# Shaping a helical minibinder against an EthD domain

The target is an EthD domain-containing protein from Bacillales, and the sequence used here may be a single domain of it. Its binding site spans helices, strands and neighbouring loops, which a 92-residue minibinder faces with its first and third helices.

Target sequence: MAKLIVIYEKPKDVEGFEKHYFGIHMPLARKFPKLTGASALRVVSAQNTDREPYLVVEAEFGSADDLRAALASAEGQAVTEDVANLIPFLHRPPVILIAE

Starting binder: SSAEDILRIILEQFARAIARLLRRILRRRGASREFRRRARRAVRRIFRRAFRFGGEDAFRILFAVRRAIRRNSGNPETILRLLEEIERRLQQ

Modelled complex:
């Protein structure tokens, strides 16, 4: 089992971010090949961090090899390319975690 | 490592997206083929150098590059100057 975890800080334009993320970005991410689970969790409390986390997104795969293949696929390229459309709403890049 | 390989793929895909954005903007502004080639080469070099700094710093650099391209989309010469300046600052 492997997870791609992305932590977005509170956007400078929350409404714009949510419209694009849930209307466009998340539908693209649902198309990852071999995706076994996905979630988007709004952060309600955080401790010991200065990044002000806002949204935690998880994409789960059966293995690290499946995750790697998903990111390298045409669908993965579309998700990564769409990050450019989220950048205008963000102060800085999200935290990206690979977990097994 | 497996994790480093996955992060490299993410960085590479992001850099490719920036290169496509740049090509579209420069074509729209009528930049010559040689000018566009020079700009693409600068982006490639920035990506390679950014990767050497590690994941978080590499993403910060690429976000800054994308922002610079978008903010200056009306001025190809300004874009190229900024890209070459970023490239130069990454030399150590």
């Amino acid at each position: 089992m492997a997870k791609l975890i992305v932590i977005y800080e509170k956007p400078k334009d929350v409404e714009g971010f949510e419209k694009h993320y849930f209307g466009i970005h998340m539908p693209l991410a649902r198309k990852f090949p071999k995706l076994t689970g996905a979630s988007a969790l709004r952060v309600v409390s955080a401790q010991n961090t200065d990044r002000e986390p806002y949204l935690v997104v998880e994409a789960e795969f059966g293995s690290a090899d499946d995750l790697r293949a998903a990111l390298a696929s045409a669908e993965g390229q579309a998700v990564t390319e769409d990050v450019a459309n989220l950048i205008p709403f963000l102060h800085r890049p999200p935290v990206i975690l690979i977990a097994e | 490592s497996s994790a480093e390989d996955i992060l490299r793929i993410i960085l590479e895909q992001f850099a490719r997206a920036i290169a496509r954005l740049l090509r579209r903007i420069l074509r729209r502004r009528g930049a010559s083929r040689e000018f566009r080639r020079r700009a693409r080469r600068a982006v490639r070099r920035i990506f390679r150098r950014a990767f050497r700094f590690g994941g978080e710093d590499a993403f910060r650099i690429l976000f800054a590059v994308r922002r610079a391209i978008r903010r200056n989309s009306g001025n190809p010469e300004t874009i190229l100057r900024l890209l070459e300046e970023i490239e130069r600052r990454l030399q150590q």

All structures and effects on binding here come from computer prediction, not laboratory measurement. Each round makes its replacements in the current lead, the best binder so far, and is judged against it.

## Round 1: p.Arg60Trp

Q: Is the p.Arg60Trp variant predicted to bind worse than the current lead?

A: No, they're comparable. Arg60, in helix 3, touches target Pro93 near the positively charged Arg51 and Arg92. Tryptophan removes that like-charge pairing and rests against target Arg92 and Pro93, but brings no net gain and is not kept.

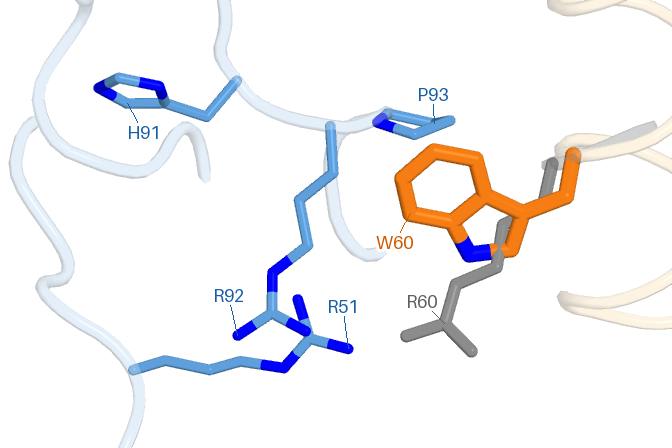
The p.Arg60Trp replacement, old side chain in gray and new in orange, with target Arg51, His91, Arg92 and Pro93 in blue. Each close-up shows one of several predicted models, with close polar atoms joined by dashes; the discussion ignores those that don't recur across predictions.

## Round 2: p.Ile6Leu

Q: How does predicted affinity change with p.Ile6Leu?

A: It falls. Ile6, in helix 1, nestles among target Leu67, Arg68, Leu71 and Ile98. With leucine, the binder cannot be placed reliably. The two side chains differ only in branching, so shape probably matters here.

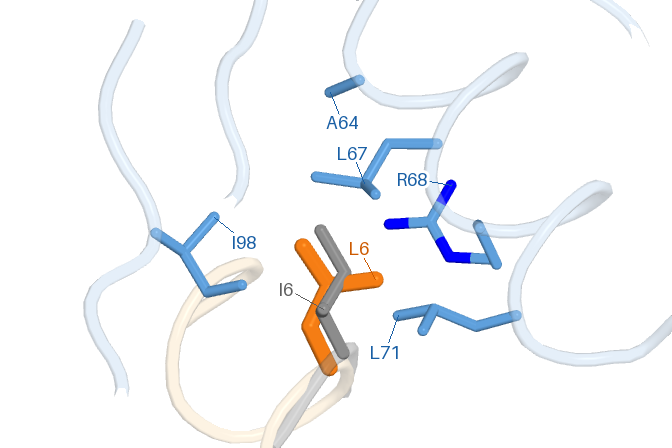
The p.Ile6Leu replacement with target Leu67, Arg68, Leu71 and Ile98.

## Round 3: p.Phe59Trp

Q: Does p.Phe59Trp make this a better binder in the model?

A: Yes, it does, and it becomes the current lead. Both rings lie against target Pro93 and Ile96, but the broader tryptophan may cover this nonpolar patch more fully. Further along helix 3, Arg66 reaches target Ile87 and Arg67 hydrogen-bonds to the backbone of target Leu90, while helix 1 gives up some contact.

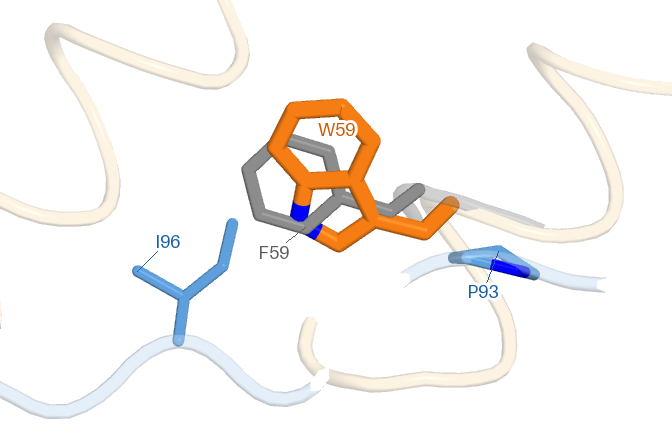
The p.Phe59Trp replacement with target Pro93 and Ile96.

## Round 4: p.Arg16Thr + p.Phe63Val

Q: What happens to predicted affinity when p.Arg16Thr + p.Phe63Val is introduced?

A: It falls. Position 16, in helix 1, has no lasting target contact with either residue. Phe63, in helix 3, spans target Ile87, Arg92 and Pro93, whereas valine reaches only Ile87. That shorter reach is a plausible cause, though the replacements are not tested separately.

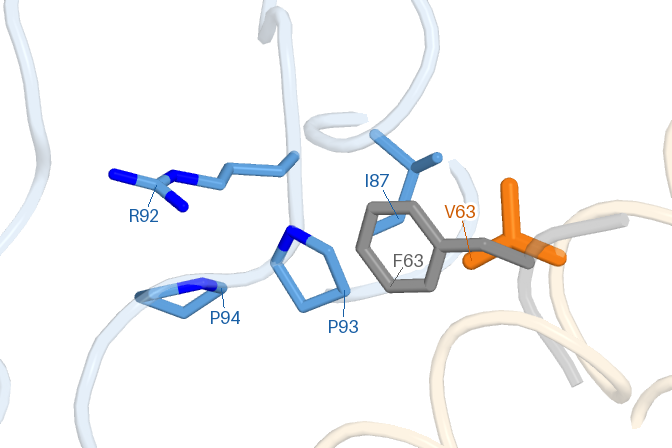
The p.Phe63Val replacement with target Ile87, Arg92, Pro93 and Pro94.

## Round 5: p.Ala3Arg

Q: What consequence does p.Ala3Arg have for predicted binding?

A: Essentially none, so the current lead stays. Ala3, near the start of helix 1, touches target Ile98. Arginine keeps that contact and forms a salt bridge with target Glu100, but also approaches the positive target Arg68. Attraction and repulsion may cancel.

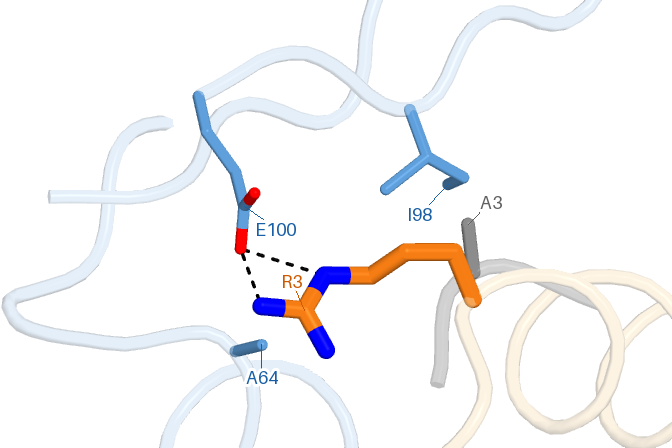
The p.Ala3Arg replacement with target Ala64, Ile98 and Glu100.

## Round 6: p.Arg20Lys

Q: Up, down or flat: predicted binding after p.Arg20Lys?

A: Flat. Arg20, in helix 1, forms a salt bridge with target Glu81, and lysine does the same. Either positive side chain seems to serve, and arginine stays.

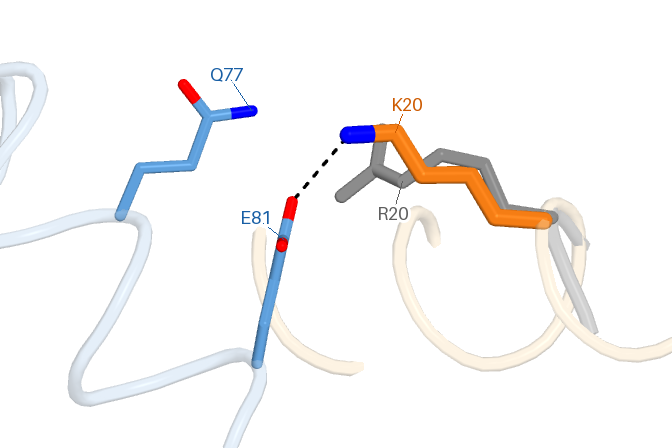
The p.Arg20Lys replacement with target Gln77 and Glu81.

## Round 7: p.Gln13Phe + p.Phe63Asn

Q: Is the p.Gln13Phe + p.Phe63Asn variant predicted to bind worse than the current lead?

A: Yes, worse, and its position on the target is uncertain. Gln13, in helix 1, hydrogen-bonds to target Thr80 and the backbone of target Leu71. A phenyl ring cannot make those bonds and may crowd the spot, while asparagine puts a small polar group where Phe63 covered target Ile87 and Pro93. Either could be responsible.

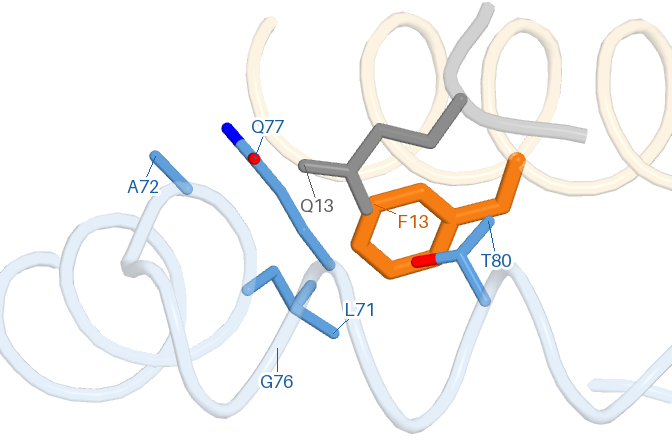
The p.Gln13Phe replacement with target Leu71, Ala72, Gln77 and Thr80.

## Round 8: p.Ser2Leu

Q: Which way does p.Ser2Leu move predicted affinity?

A: It falls. Ser2 only grazes target Ala64 and Arg68. Leucine settles against Ala64, but binder Ala3 and Leu7 lose touch with target Ile98. Extra bulk at the tip of helix 1 may nudge it away from that strand.

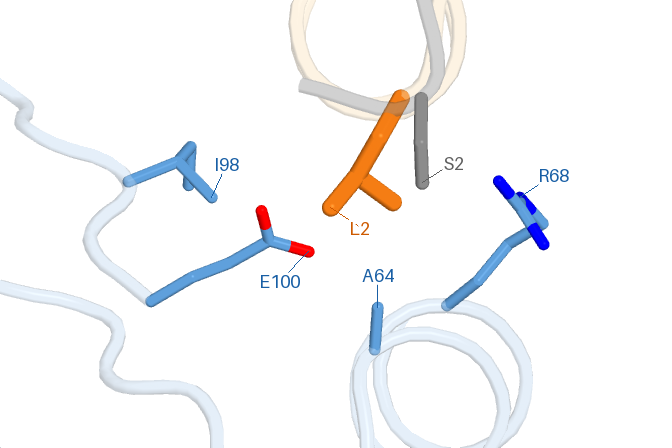
The p.Ser2Leu replacement with target Ala64, Arg68 and Ile98.

## Round 9: p.Ile6Val

Q: Is p.Ile6Val expected to make this a better binder?

A: No, a worse one. Valine keeps isoleucine's contacts with target Leu67 and Ile98 and adds Arg68 and Leu71, so these contacts do not explain the decline. Since leucine also fares worse, the position seems to need both isoleucine's size and its branching.

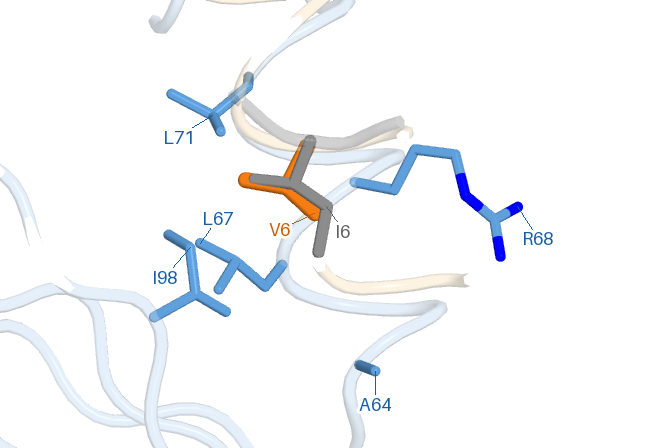
The p.Ile6Val replacement with target Leu67, Arg68, Leu71 and Ile98.

## Round 10: p.Ile10Val

Q: What happens to modelled affinity when p.Ile10Val enters the binder?

A: It falls. Both residues touch target Leu71 from helix 1, but valine is a carbon shorter and may fill the space less well. Across the interface, binder Arg67 also loses its hydrogen bond to the backbone of target Leu90.

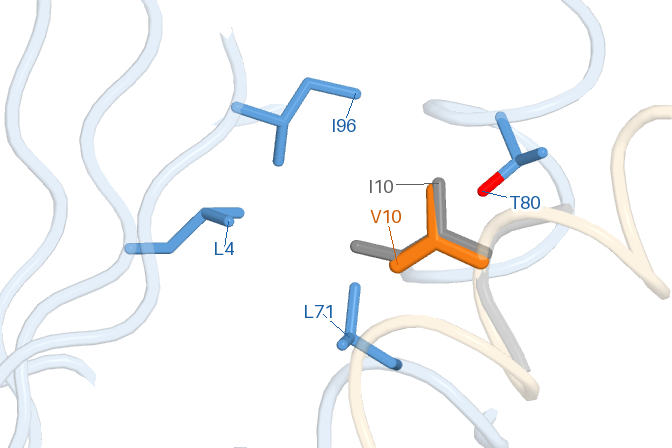
The p.Ile10Val replacement with target Leu4, Leu71, Thr80 and Ile96.

## Round 11: p.Ala17Leu + p.Trp59Phe

Q: How does p.Ala17Leu + p.Trp59Phe affect predicted binding?

A: It becomes weaker, and no dependable binding arrangement emerges. Ala17, in helix 1, sits against target Glu81, where leucine may be too bulky. The other replacement undoes the helpful tryptophan over target Pro93 and Ile96, so leucine's own effect is unknown.

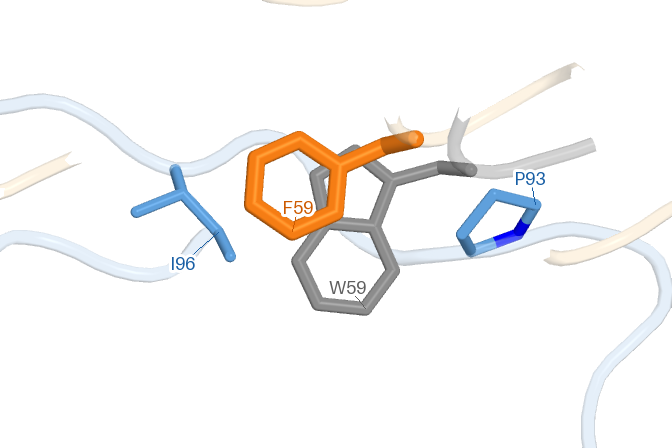
The p.Trp59Phe replacement with target Pro93 and Ile96.

## Round 12: p.Ile6Val + p.Phe63Asp

Q: Up, down or flat: computed binding after p.Ile6Val + p.Phe63Asp?

A: Down. Val6 still meets target Leu67 and Ile98, but is already unfavorable alone. Asp63 only brushes target Ile87 and loses the ring's contacts with Arg92 and Pro93. A short, charged side chain probably suits this largely nonpolar patch poorly, though its share of the loss is unclear.

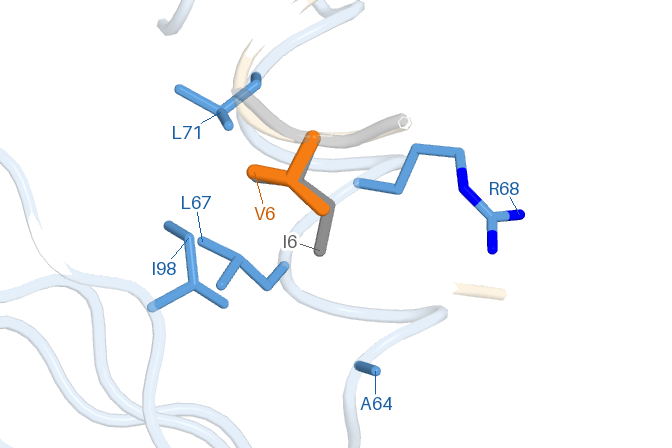
The p.Ile6Val replacement with target Leu67, Leu71 and Ile98.

## Round 13: p.Phe63Tyr

Q: Is the p.Phe63Tyr variant modelled as a worse binder than the current lead?

A: Yes, worse. Tyrosine keeps target Ile87 and Pro93 but loses Arg92. Binder Trp59 also parts from target Pro93, and binder Phe14 from target Val83. The added hydroxyl may be hard to accommodate, unsettling the nearby rings.

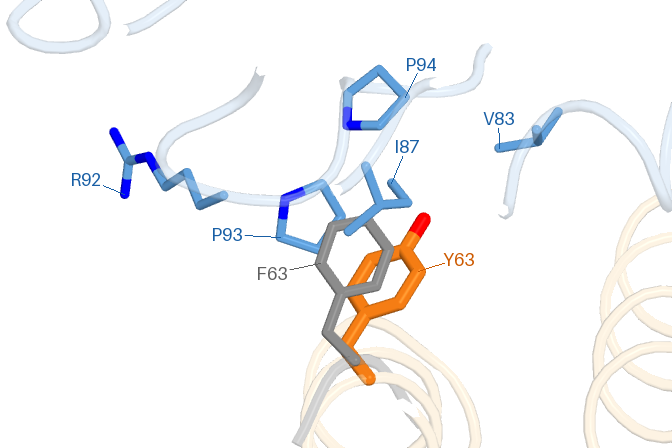
The p.Phe63Tyr replacement with target Val83, Ile87, Arg92 and Pro93.

## Round 14: p.Phe63Ile

Q: What change in predicted affinity results from p.Phe63Ile?

A: It holds steady, and phenylalanine stays. Like tyrosine, isoleucine keeps target Ile87 and Pro93 and loses Arg92, so that loss alone cannot explain tyrosine's result. The position seems to want a fully nonpolar side chain long enough to span the patch, aromatic or not.

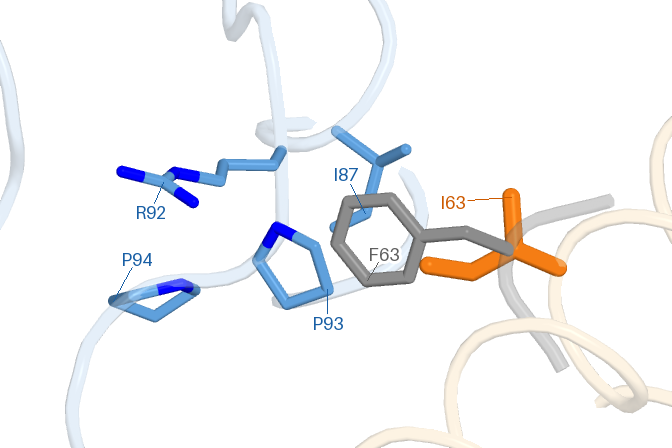
The p.Phe63Ile replacement with target Ile87, Arg92 and Pro93.

## Round 15: p.Leu7Arg

Q: Does p.Leu7Arg make this a better binder, as predicted?

A: No, a far worse one, with no trustworthy placement on the target. Leu7, in helix 1, lies across the target's strand residues Ile96 and Ile98. Arginine would probably bury a charge against hydrocarbon side chains that cannot compensate for it.

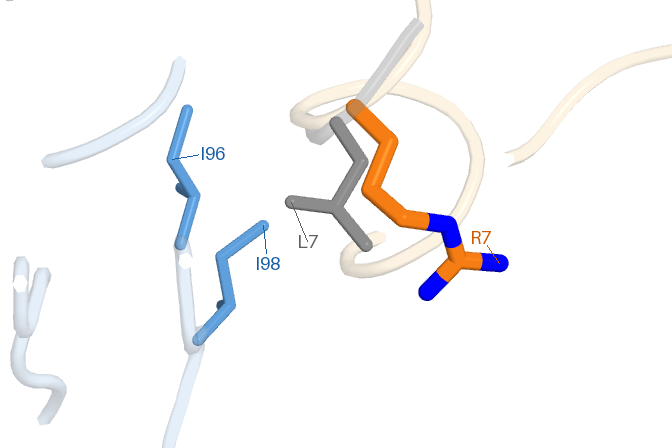
The p.Leu7Arg replacement with target Ile96 and Ile98.

## Round 16: p.Phe14Ile

Q: What happens to expected affinity when p.Phe14Ile is introduced?

A: It rises sharply, giving a new current lead. Phe14, in helix 1, contacts target Val83, Ala84 and Ile87. Isoleucine trades Ile87 for Thr80, while binder Ile10 gains target Leu4 and Thr80, and binder Phe63 gains target Pro94. The smaller side chain may let both helices seat more snugly.

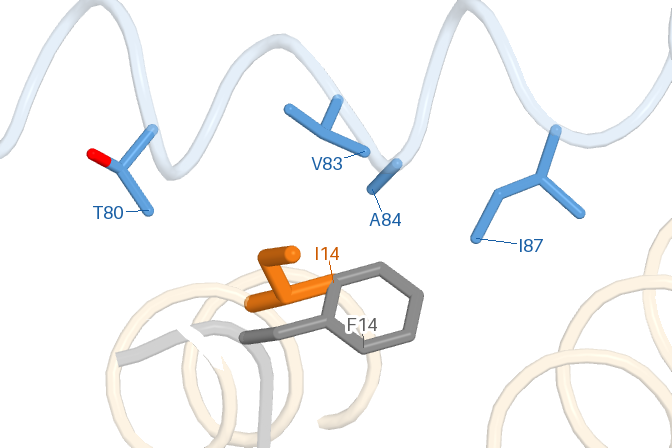
The p.Phe14Ile replacement with target Thr80, Val83, Ala84 and Ile87.

## Round 17: p.Gln13Gly

Q: What does p.Gln13Gly do to predicted binding?

A: Very little, and it is not kept. Glycine gives up glutamine's hydrogen bonds to target Leu71 and Thr80, and only skims Thr80 and Glu81. Binder Arg16 now meets target Gln77 and forms a salt bridge with target Glu81, which may compensate. Glutamine's bonds appear dispensable.

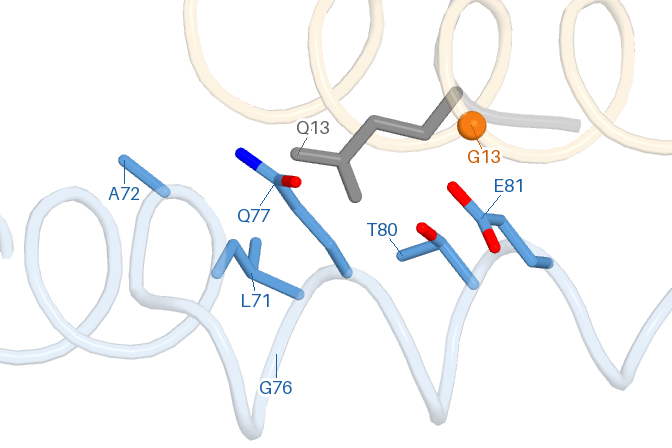
The p.Gln13Gly replacement with target Leu71, Gln77, Thr80 and Glu81.

## Round 18: p.Leu7Met + p.Arg66Met

Q: Up, down or flat: modelled binding after p.Leu7Met + p.Arg66Met?

A: Down. Met7 keeps leucine's contacts with target Ile96 and Ile98. Met66, in helix 3, touches target Ala84 and Ile87 but cannot make arginine's hydrogen bond to the Ala84 backbone. The cost could come from that missing bond, a looser fit at position 7, or both.

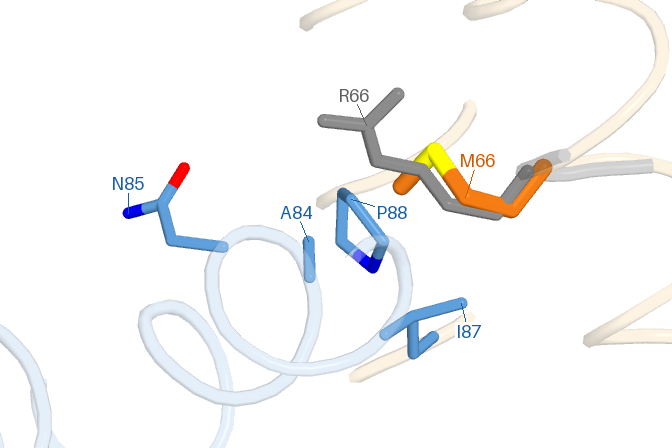
The p.Arg66Met replacement with target Ala84, Ile87 and Pro88.

## Round 19: p.Gln13Ala + p.Arg70Tyr

Q: Is the p.Gln13Ala + p.Arg70Tyr variant predicted to bind worse than the current lead?

A: No, it's better, and both replacements are kept. Ala13 drops glutamine's hydrogen bonds but still rests on target Thr80, and binder Arg16 now hydrogen-bonds to target Gln77. In helix 3, Tyr70 takes over arginine's contact with target Pro88. Alanine favors helices and aromatic rings pair well with proline, so either or both may contribute.

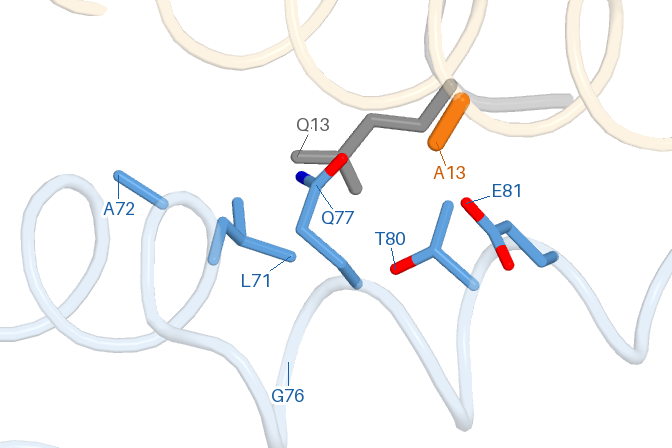
The p.Gln13Ala replacement with target Leu71, Gln77, Thr80 and Glu81.

## The resulting design

The best design overall carries p.Gln13Ala + p.Phe14Ile + p.Phe59Trp + p.Arg70Tyr. It is predicted to bind far better than the starting binder, with a confidently modelled interface.

Final binder: SSAEDILRIILEAIARAIARLLRRILRRRGASREFRRRARRAVRRIFRRAFRFGGEDAWRILFAVRRAIYRNSGNPETILRLLEEIERRLQQ

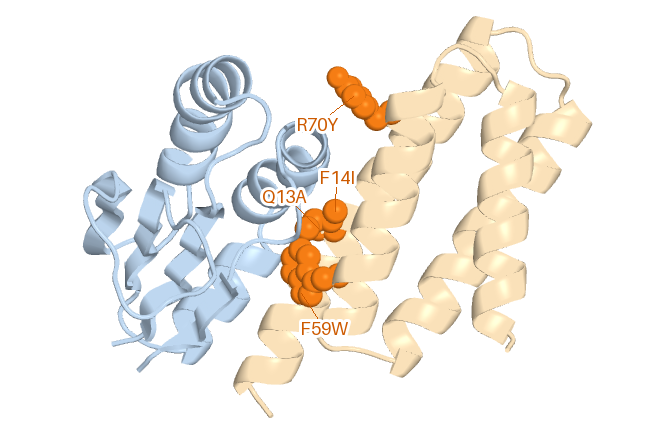
The whole final complex, with the target in pale blue, the binder in pale orange and side chains that differ from the start as orange spheres.

## What this target wants from a binder

The predictions favor a closely fitted nonpolar core. On helix 1, that means Ile6 against target Leu67, Leu71 and Ile98, Leu7 against target Ile98, and Ile10 against target Leu71 and Thr80. The clearest gain comes from isoleucine rather than phenylalanine at position 14, over target Thr80 and Val83. Position 13 can be small.

On helix 3, they favor tryptophan at position 59, over target Pro93 and Ile96, and phenylalanine or isoleucine at 63, spanning target Ile87 and Pro93. Tyr70 against target Pro88 belongs to the best design, though it is only tested together with Ala13. Around this core, the design keeps a positive side chain at 20 for target Glu81, and Arg66 and Arg67 for hydrogen bonds to the target backbone.

The predictions argue most strongly against arginine at position 7. They also disfavor leucine at 2, leucine or valine at 6, valine at 10 and tyrosine at 63, while small or polar residues at 63 appear only in weaker combinations. Adding a salt bridge or removing a like-charge pairing at the rim brings no predicted gain here, so the fit of the core deserves attention first.